Mutating a nanobody against Sphingopyxis DnaA

The target was the chromosomal replication initiator DnaA from Sphingopyxis: MTASPLDPRQLARDADAPLAVVRFLFAAAEDDPTLVRLIRGGALDQETVKLRRAIILVSKLHAYASLPQIGRALNRDHSSIQRSLNEAIQMLVEDASFRALCRQIVQTCARFRSAA

The starting nanobody, numbered sequentially along its chain, was: QVQLVESGGGVVQTGDSLMLSCTVSGHISNIPESGWFRQTPRKQREFVAAIHIPTDFPIYGNSVKGRFTVSRDNAKNMVYLRMNSLKPEDTAVYFCAVDDASSGRYSLFLDFDYWGQGTQVTVSS

Predicted starting complex, target first:
């Protein structure tokens, strides 16, 4: 019997974080529970740092989430989130691949929108 | 259909302030971002500033951070760029730009569909 897949709704409840932010996290991780844990953990490799920055930026712009709310989703305090947001803004301006990553996360989550 | 008209350019002195305006008109259903770019004859177009309109959240290029402020007046369908502490290096043609997210609530992050014709800013020593 395989373990149940990691559930965005359960994580959002457990972390007291907005579901929208957690959905961006899962989109960035391509629904891989191992990568979700890596992103929420202390990994410092450049790829994981890039994913965190993208999640933070899209959560600020498209989920209207506060820094503390984003921090709870990513298991980080709000001052760490502010520093990463500043770095993400510079990356957005300077790095086309980072812009593309941010677009991909947003577009992936738009697929979960129900008809209004 | 969509027209962008920049205004407020001119010749100023080093250290002066100037405010550029961009009027957006025509049939456009949803503008998630507005931005400002600048160009000199010998260089590629440089990103200056943008604003994510639903959140009123500004983004600045490194060369203007702390000196320029981008803002929007939603009621007037206008975007502004306030430029303080101007330097000769700020001399350029300034273009405003908007994107059109006609089908969704998500922006495409600095991917602009419509551009103005530009307004000249010249900063003397």
């Amino acid at each position: 019997m395989t373990a149940s897949p990691l559930d965005p709704r359960q994580l959002a409840r457990d972390a007291d974080a907005p579901l929208a932010v957690v959905r961006f996290l899962f989109a960035a991780a391509e629904d891989d529970p191992t990568l979700v844990r890596l992103i929420r953990g202390g990994a410092l490799d450049q790829e994981t740092v890039k994913l965190r920055r993208a999640i933070i930026l899209v959560s600020k712009l498209h989920a209207y989430a506060s820094l503390p709310q984003i921090g709870r989703a990513l298991n980080r305090d709000h001052s760490s989130i502010q520093r990463s947001l500043n770095e993400a803004i510079q990356m957005l301006v300077e790095d086309a691949s980072f812009r593309a990553l941010c677009r991909q996360i947003v577009q992936t989550c738009a697929r979960f929108r129900s008809a209004a | 259909q969509v027209q962008l008209v920049e205004s407020g350019g001119g010749v100023v002195q080093t250290g002066d302030s100037l405010m550029l305006s961009c009027t957006v008109s025509g049939h456009i259903s949803n503008i998630p971002e507005s931005g400002w770019f600048r160009q000199t004859p010998r260089k590629q177009r440089e990103f200056v500033a943008a604003i994510h309109i639903p959140t009123d959240f500004p983004i600045y290029g490194n060369s203007v951070k702390g000196r320029f402020t981008v803002s929007r007046d939603n009621a007037k369908n206008m975007v502004y760029l306030r430029m303080n502490s101007l330097k000769p290096e700020d001399t350029a043609v300034y273009f405003c730009a908007v994107d059109d997210a006609s089908s969704g609530r998500y922006s495409l992050f600095l991917d602009f569909d419509y551009w103005g014709q530009g307004t000249q800013v010249t900063v003397s020593s």

All structures and binding outcomes here came from computational prediction, and none was measured.

Step 1 made L108G in the binder's CDR3, where leucine lay against target R103 and hydrogen-bonded to it through the backbone. Computed binding went up, and the variant became the template. Glycine kept the backbone bond, while binder L110 gained target V93 and binder Y106 lost target A110. Removing the side chain may have let the loop settle more comfortably.

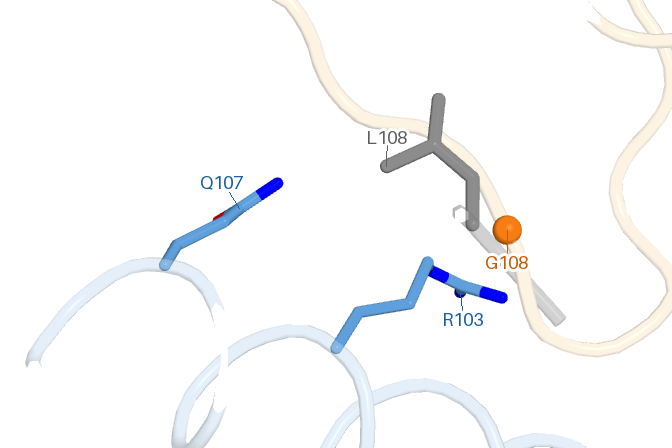
L108G near target R103 and Q107, with the old side chain gray, the new one orange and target residues blue. The close-ups each come from a single predicted structure, whose polar contacts are dashed; the description keeps to bonds found in a majority of the models.

Step 2 tried F109Y. This CDR3 phenylalanine sat in a largely nonpolar pocket formed by target V58, L61, L92, C102, R103 and V106. The variant was a poorer predicted binder. Tyrosine kept those contacts and added a hydrogen bond to target H62, which perhaps did not repay the cost of burying a hydroxyl.

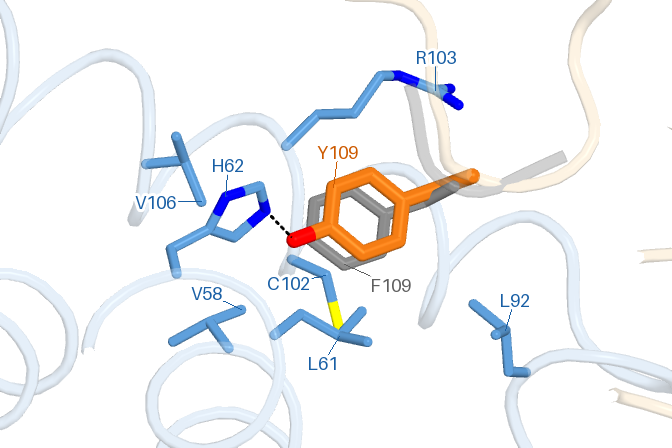
F109Y with target V58, L61, H62, L92, C102, R103 and V106.

Step 3, F109I, put a branched side chain in place of the same pocket-bound ring. It was predicted to bind far worse. Isoleucine reached only target L92 and C102, and binder G108 lost its backbone bond, although binder D111 gained a salt bridge to target R103. Hydrophobicity apparently was not enough without the ring's size and shape.

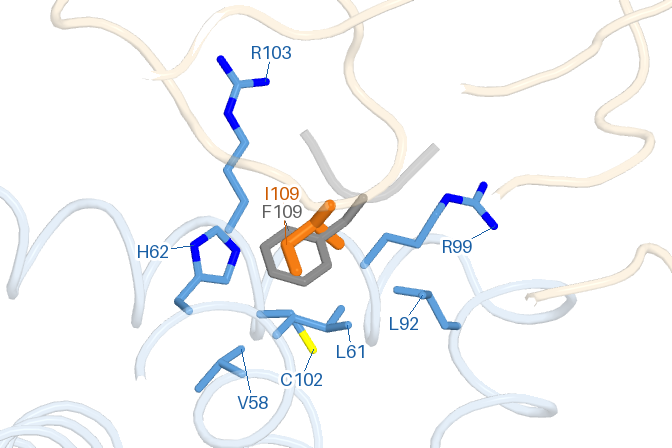
F109I with target V58, L61, L92, C102 and R103.

Step 4 made I59N in CDR2, where isoleucine only grazed target I89, L92 and V93. Computed binding fell sharply, and the complex could not be placed reliably. An amide may be a poor neighbor for this greasy patch, though such light contacts hardly explained so large a loss.

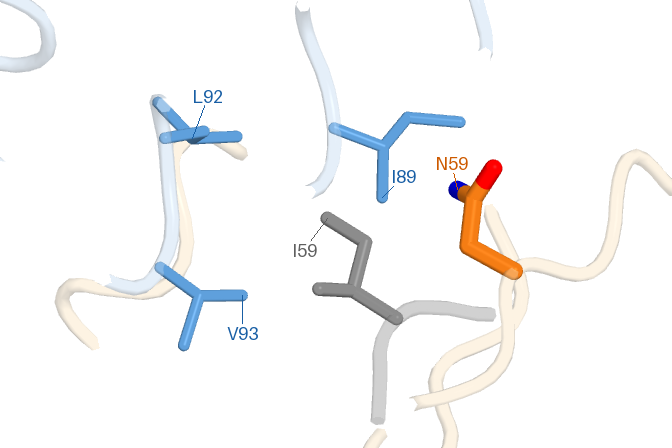
I59N with target I89, L92 and V93.

Step 5 was Y106N in CDR3. The tyrosine rested on target H62 and hydrogen-bonded to it, with a backbone bond to target Q107. The variant outperformed the template in silico and replaced it. Asparagine lay against Q107, while binder I59 gained target I89 and binder F109 gained target L57. The smaller residue may have let the neighboring hydrophobic groups seat better.

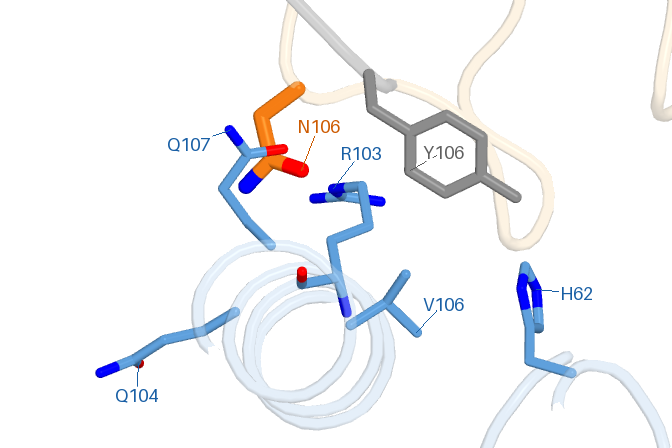
Y106N with target H62, R103, V106 and Q107.

Step 6 brought F109Y to the new template, whose phenylalanine touched target L57, V58, H62, L92, C102, R103 and V106. Computed binding dropped steeply. Tyrosine again bonded to H62 and picked up target L61, but lost L57, V58 and V106, suggesting that the hydroxyl pulled the ring out of position.

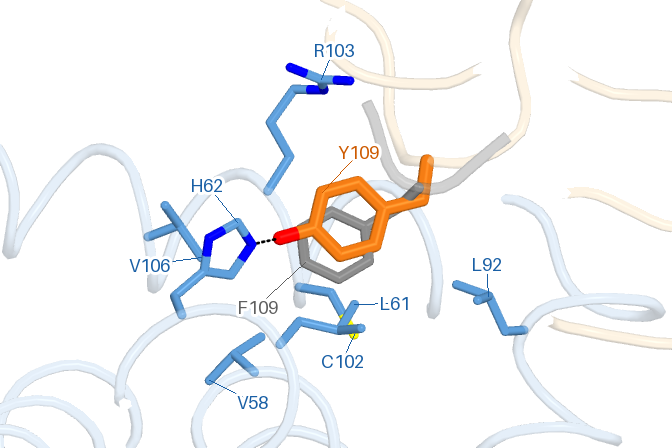
F109Y with target V58, L61, H62, L92, C102 and V106.

Step 7 replaced that same phenylalanine by way of F109I. The mutation was predicted to be very harmful. As before, the side chain's contacts shrank to target L92 and C102, and the binder's G108 backbone bond gave way while its D111 paired with target R103. The salt bridge seemed a poor substitute for a filled pocket.

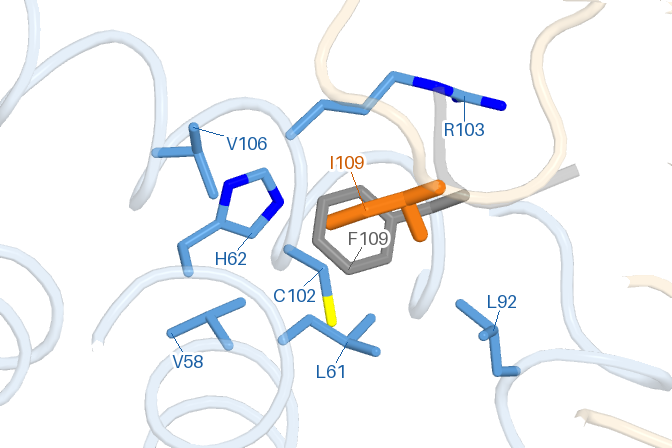
F109I with target V58, H62, L92, C102, R103 and V106.

Step 8 tested T55N in CDR2, where threonine leaned on target L61 and Y64. The variant underperformed in silico. Asparagine kept Y64 and bonded to the backbone of target K60, but left L61, and binder G108 lost its bond to target R103. Threonine's methyl group probably suited the leucine better than an amide did.

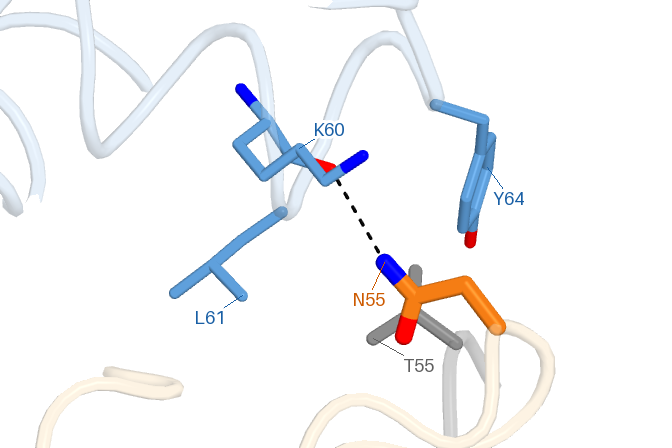
T55N with target K60, L61 and Y64.

Step 9, L110V, shortened a CDR3 leucine that covered target L92, V93 and R99. The result was a much poorer predicted binder. Valine merely brushed R99, binder F109 lost target L57 and H62, and the G108 backbone bond disappeared. New hydrogen bonds from CDR2 did not compensate, so leucine's reach likely helped hold CDR3 in place.

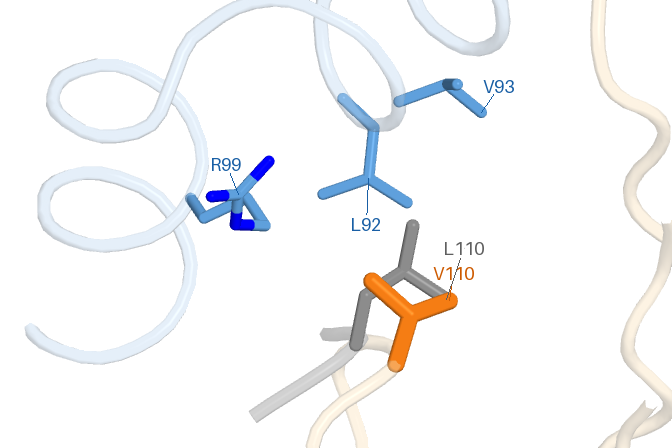
L110V with target L92, V93 and R99.

Step 10 introduced H52W at a CDR2 histidine resting on target L61. Computed binding went down. Tryptophan touched target L61 and H62 and bonded to the L61 backbone, but binder T55 lost L61, F109 lost target L57 and G108 lost its bond. The larger ring may have made its contacts at its neighbors' expense.

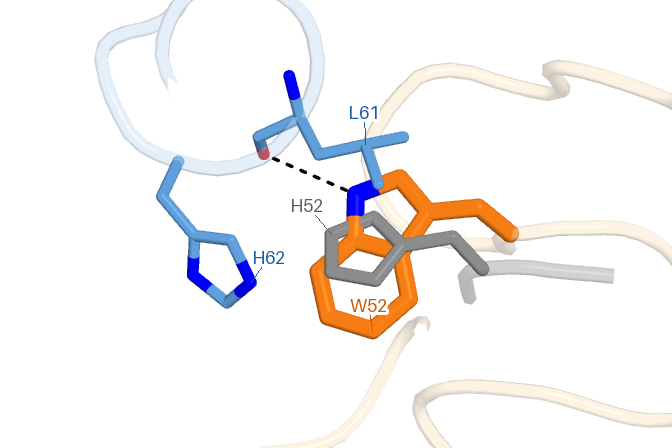
H52W with target L61 and H62.

Step 11 combined F57Y+F109N. Binder F57, in CDR2, lay across target K60, L61 and I89, and F109 occupied its pocket. The pair was predicted to bind far worse, with no dependable binding pose. Losing the pocket ring was a plausible cause, given the earlier substitutions there, but the two mutations were not separated.

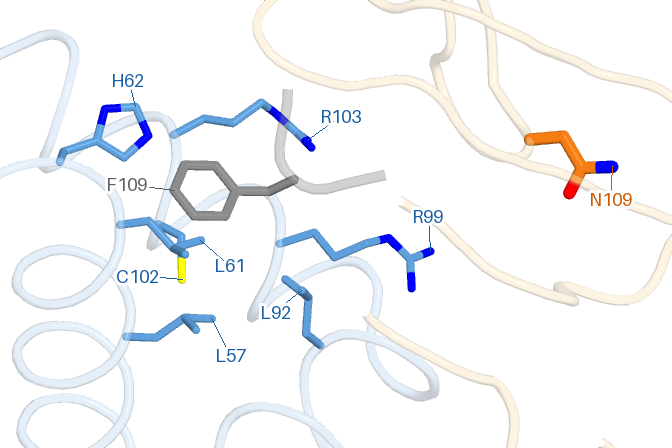
F109N laid onto the earlier design's pose, with target L57, L61, H62, L92 and C102.

Step 12 made P54M in CDR2, where proline sat against target Y64. The variant underperformed by a wide margin in silico. Methionine only skimmed target L61, H62 and Y64, while binder L110 lost target R99 and G108 lost its bond. Proline's rigidity may have maintained a loop shape that a flexible side chain could not.

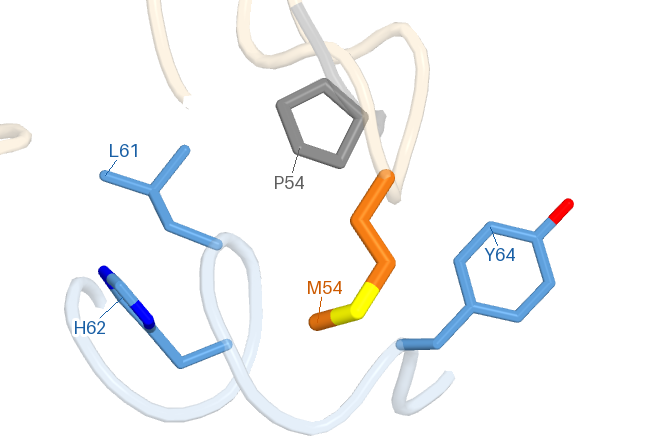
P54M with target L61, H62 and Y64.

Step 13 paired F57Y+L110V, changing the binder's ring on target K60, L61 and I89 and its leucine on target L92, V93 and R99. Computed binding plunged, and no convincing complex emerged. L110V had been very harmful in prediction on its own, so the effect of F57Y remained unknown.

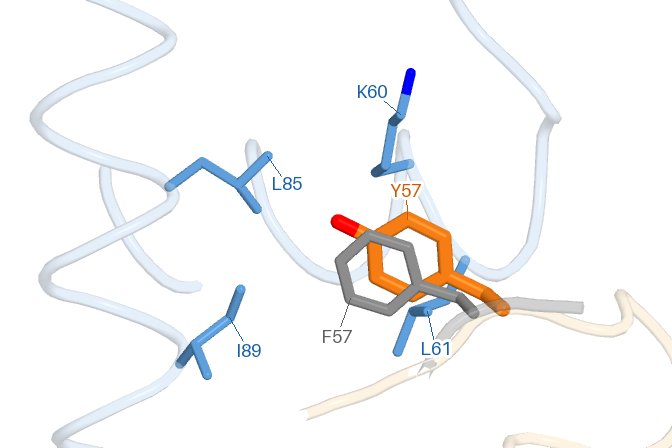
F57Y with target K60, L61, L85 and I89.

Step 14 removed two negative charges from CDR3 with D111N+D113N. Binder D111 had only fleeting contact with target R103, and D113 had no lasting partner. The pair was predicted to be helpful and was carried into the template. N111 settled against R103 and binder F109 gained target R99, while N113 stayed clear; binder P54 and I59 loosened from target Y64 and I89. Neutral amides may have let the loop pack closer, but neither mutation could be credited alone.

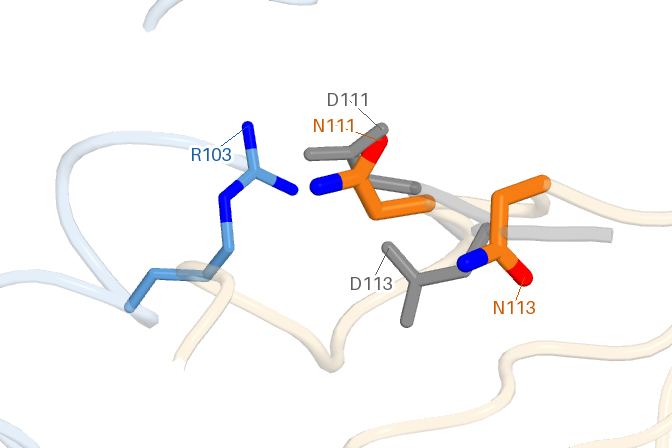
D111N+D113N with target R103.

Step 15 tried S103D at a binder CDR3 serine with no regular target contact. It was predicted to be harmless but no help, and the template stayed as it was. Aspartate found no partner either, as would be expected for a position away from the interface.

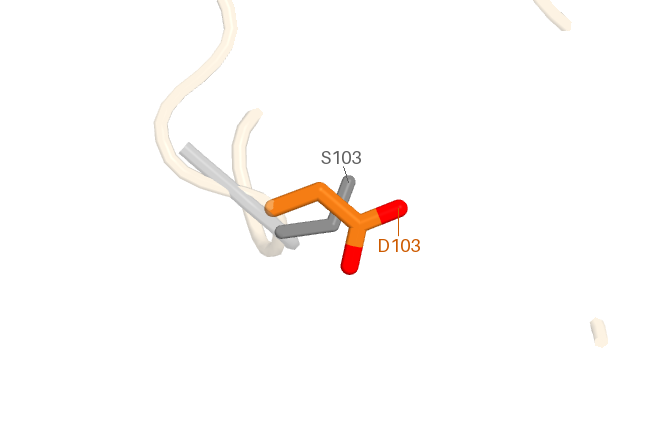
S103D, with no target residue close enough to be drawn.

Step 16 was S107D+F109D. Binder S107 lightly touched target R103, while F109 filled the pocket and bonded to R103 through its backbone. The variant was a far poorer predicted binder and had no trustworthy pose. Putting a charge in the nonpolar pocket was probably costly despite the nearby arginines, though S107D could have contributed.

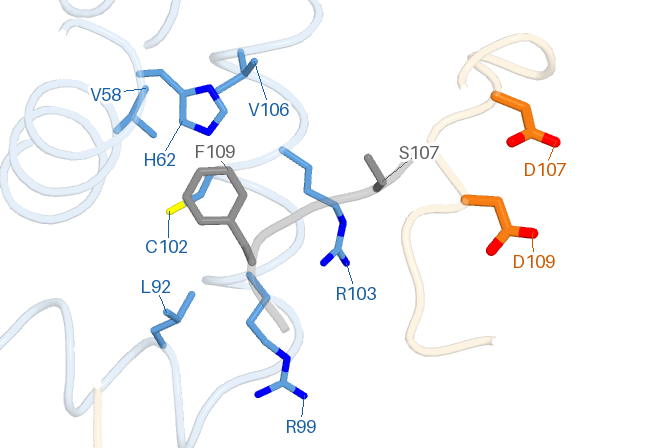
S107D+F109D laid onto the earlier design's pose, with target V58, H62, L92, R99 and R103.

Step 17, G108L, returned leucine to the position where glycine offered just a backbone bond to target R103. Computed binding went down a long way. Leucine kept the bond and touched target H62, but binder N106 and N111 came off R103, and F109 lost target R99. In line with step 1, bulk here appeared to hinder the surrounding loop.

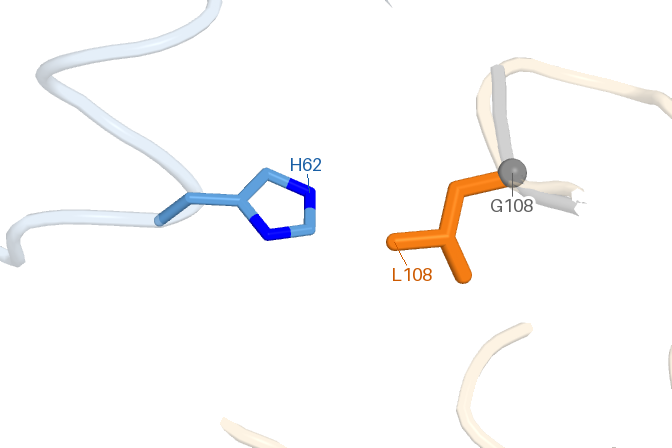
G108L with target H62.

Step 18 joined I59V+G108S. Binder I59 skirted target I89, L92 and V93, and G108 held the backbone bond to target R103. The variant was predicted to bind much worse. Valine packed against I89 and L92 and serine kept the bond, while binder N106 moved from R103 to target H62. Even a small side chain at 108 may have disturbed the loop, but neither mutation was tested alone.

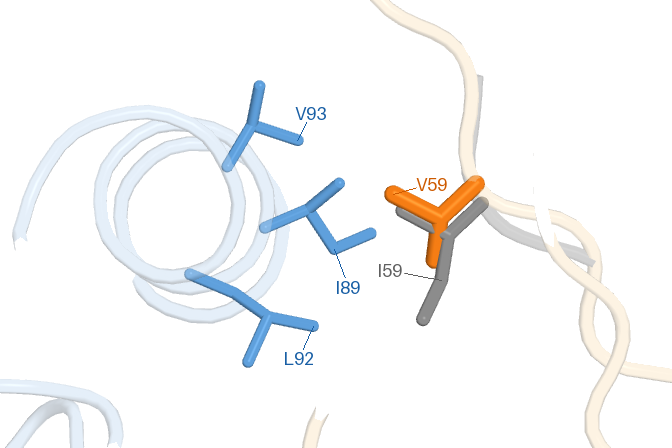
I59V with target I89, L92 and V93.

The best design was the template from step 14, carrying Y106N+L108G+D111N+D113N. It was a far better predicted binder than the starting nanobody, with a confidently modelled interface. Its sequence was: QVQLVESGGGVVQTGDSLMLSCTVSGHISNIPESGWFRQTPRKQREFVAAIHIPTDFPIYGNSVKGRFTVSRDNAKNMVYLRMNSLKPEDTAVYFCAVDDASSGRNSGFLNFNYWGQGTQVTVSS

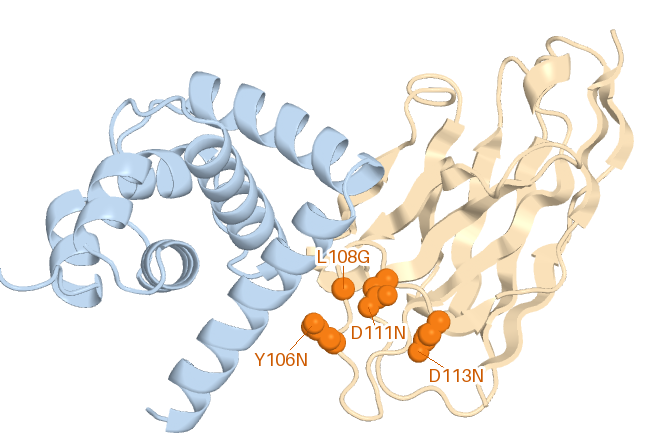
The whole final complex, with the target pale blue, the binder pale orange and the side chains that differ from the start as orange spheres.

On this mostly helical face of DnaA, the predictions favored phenylalanine at binder 109, filling the pocket lined by target L57, V58, H62, L92, R99, C102, R103 and V106, and leucine at 110, long enough to cover target L92, V93 and R99. Around them they favored glycine at 108, with its backbone bonded to target R103, and asparagines at 106 and 111 against that arginine, the latter tested only together with N113.

Elsewhere the predictions favored keeping binder H52 and T55 on target L61, proline at 54 and isoleucine at 59. Binder F57 on target K60, L61 and I89 and framework F47 on target V93 completed the interface, though neither was varied alone. The predictions argued against a hydroxyl or a smaller side chain at 109, a shorter one at 110, bulk at 52 or 108, and an amide at 55 or 59. New hydrogen bonds and salt bridges repeatedly failed to raise computed binding when they came with poorer nonpolar packing.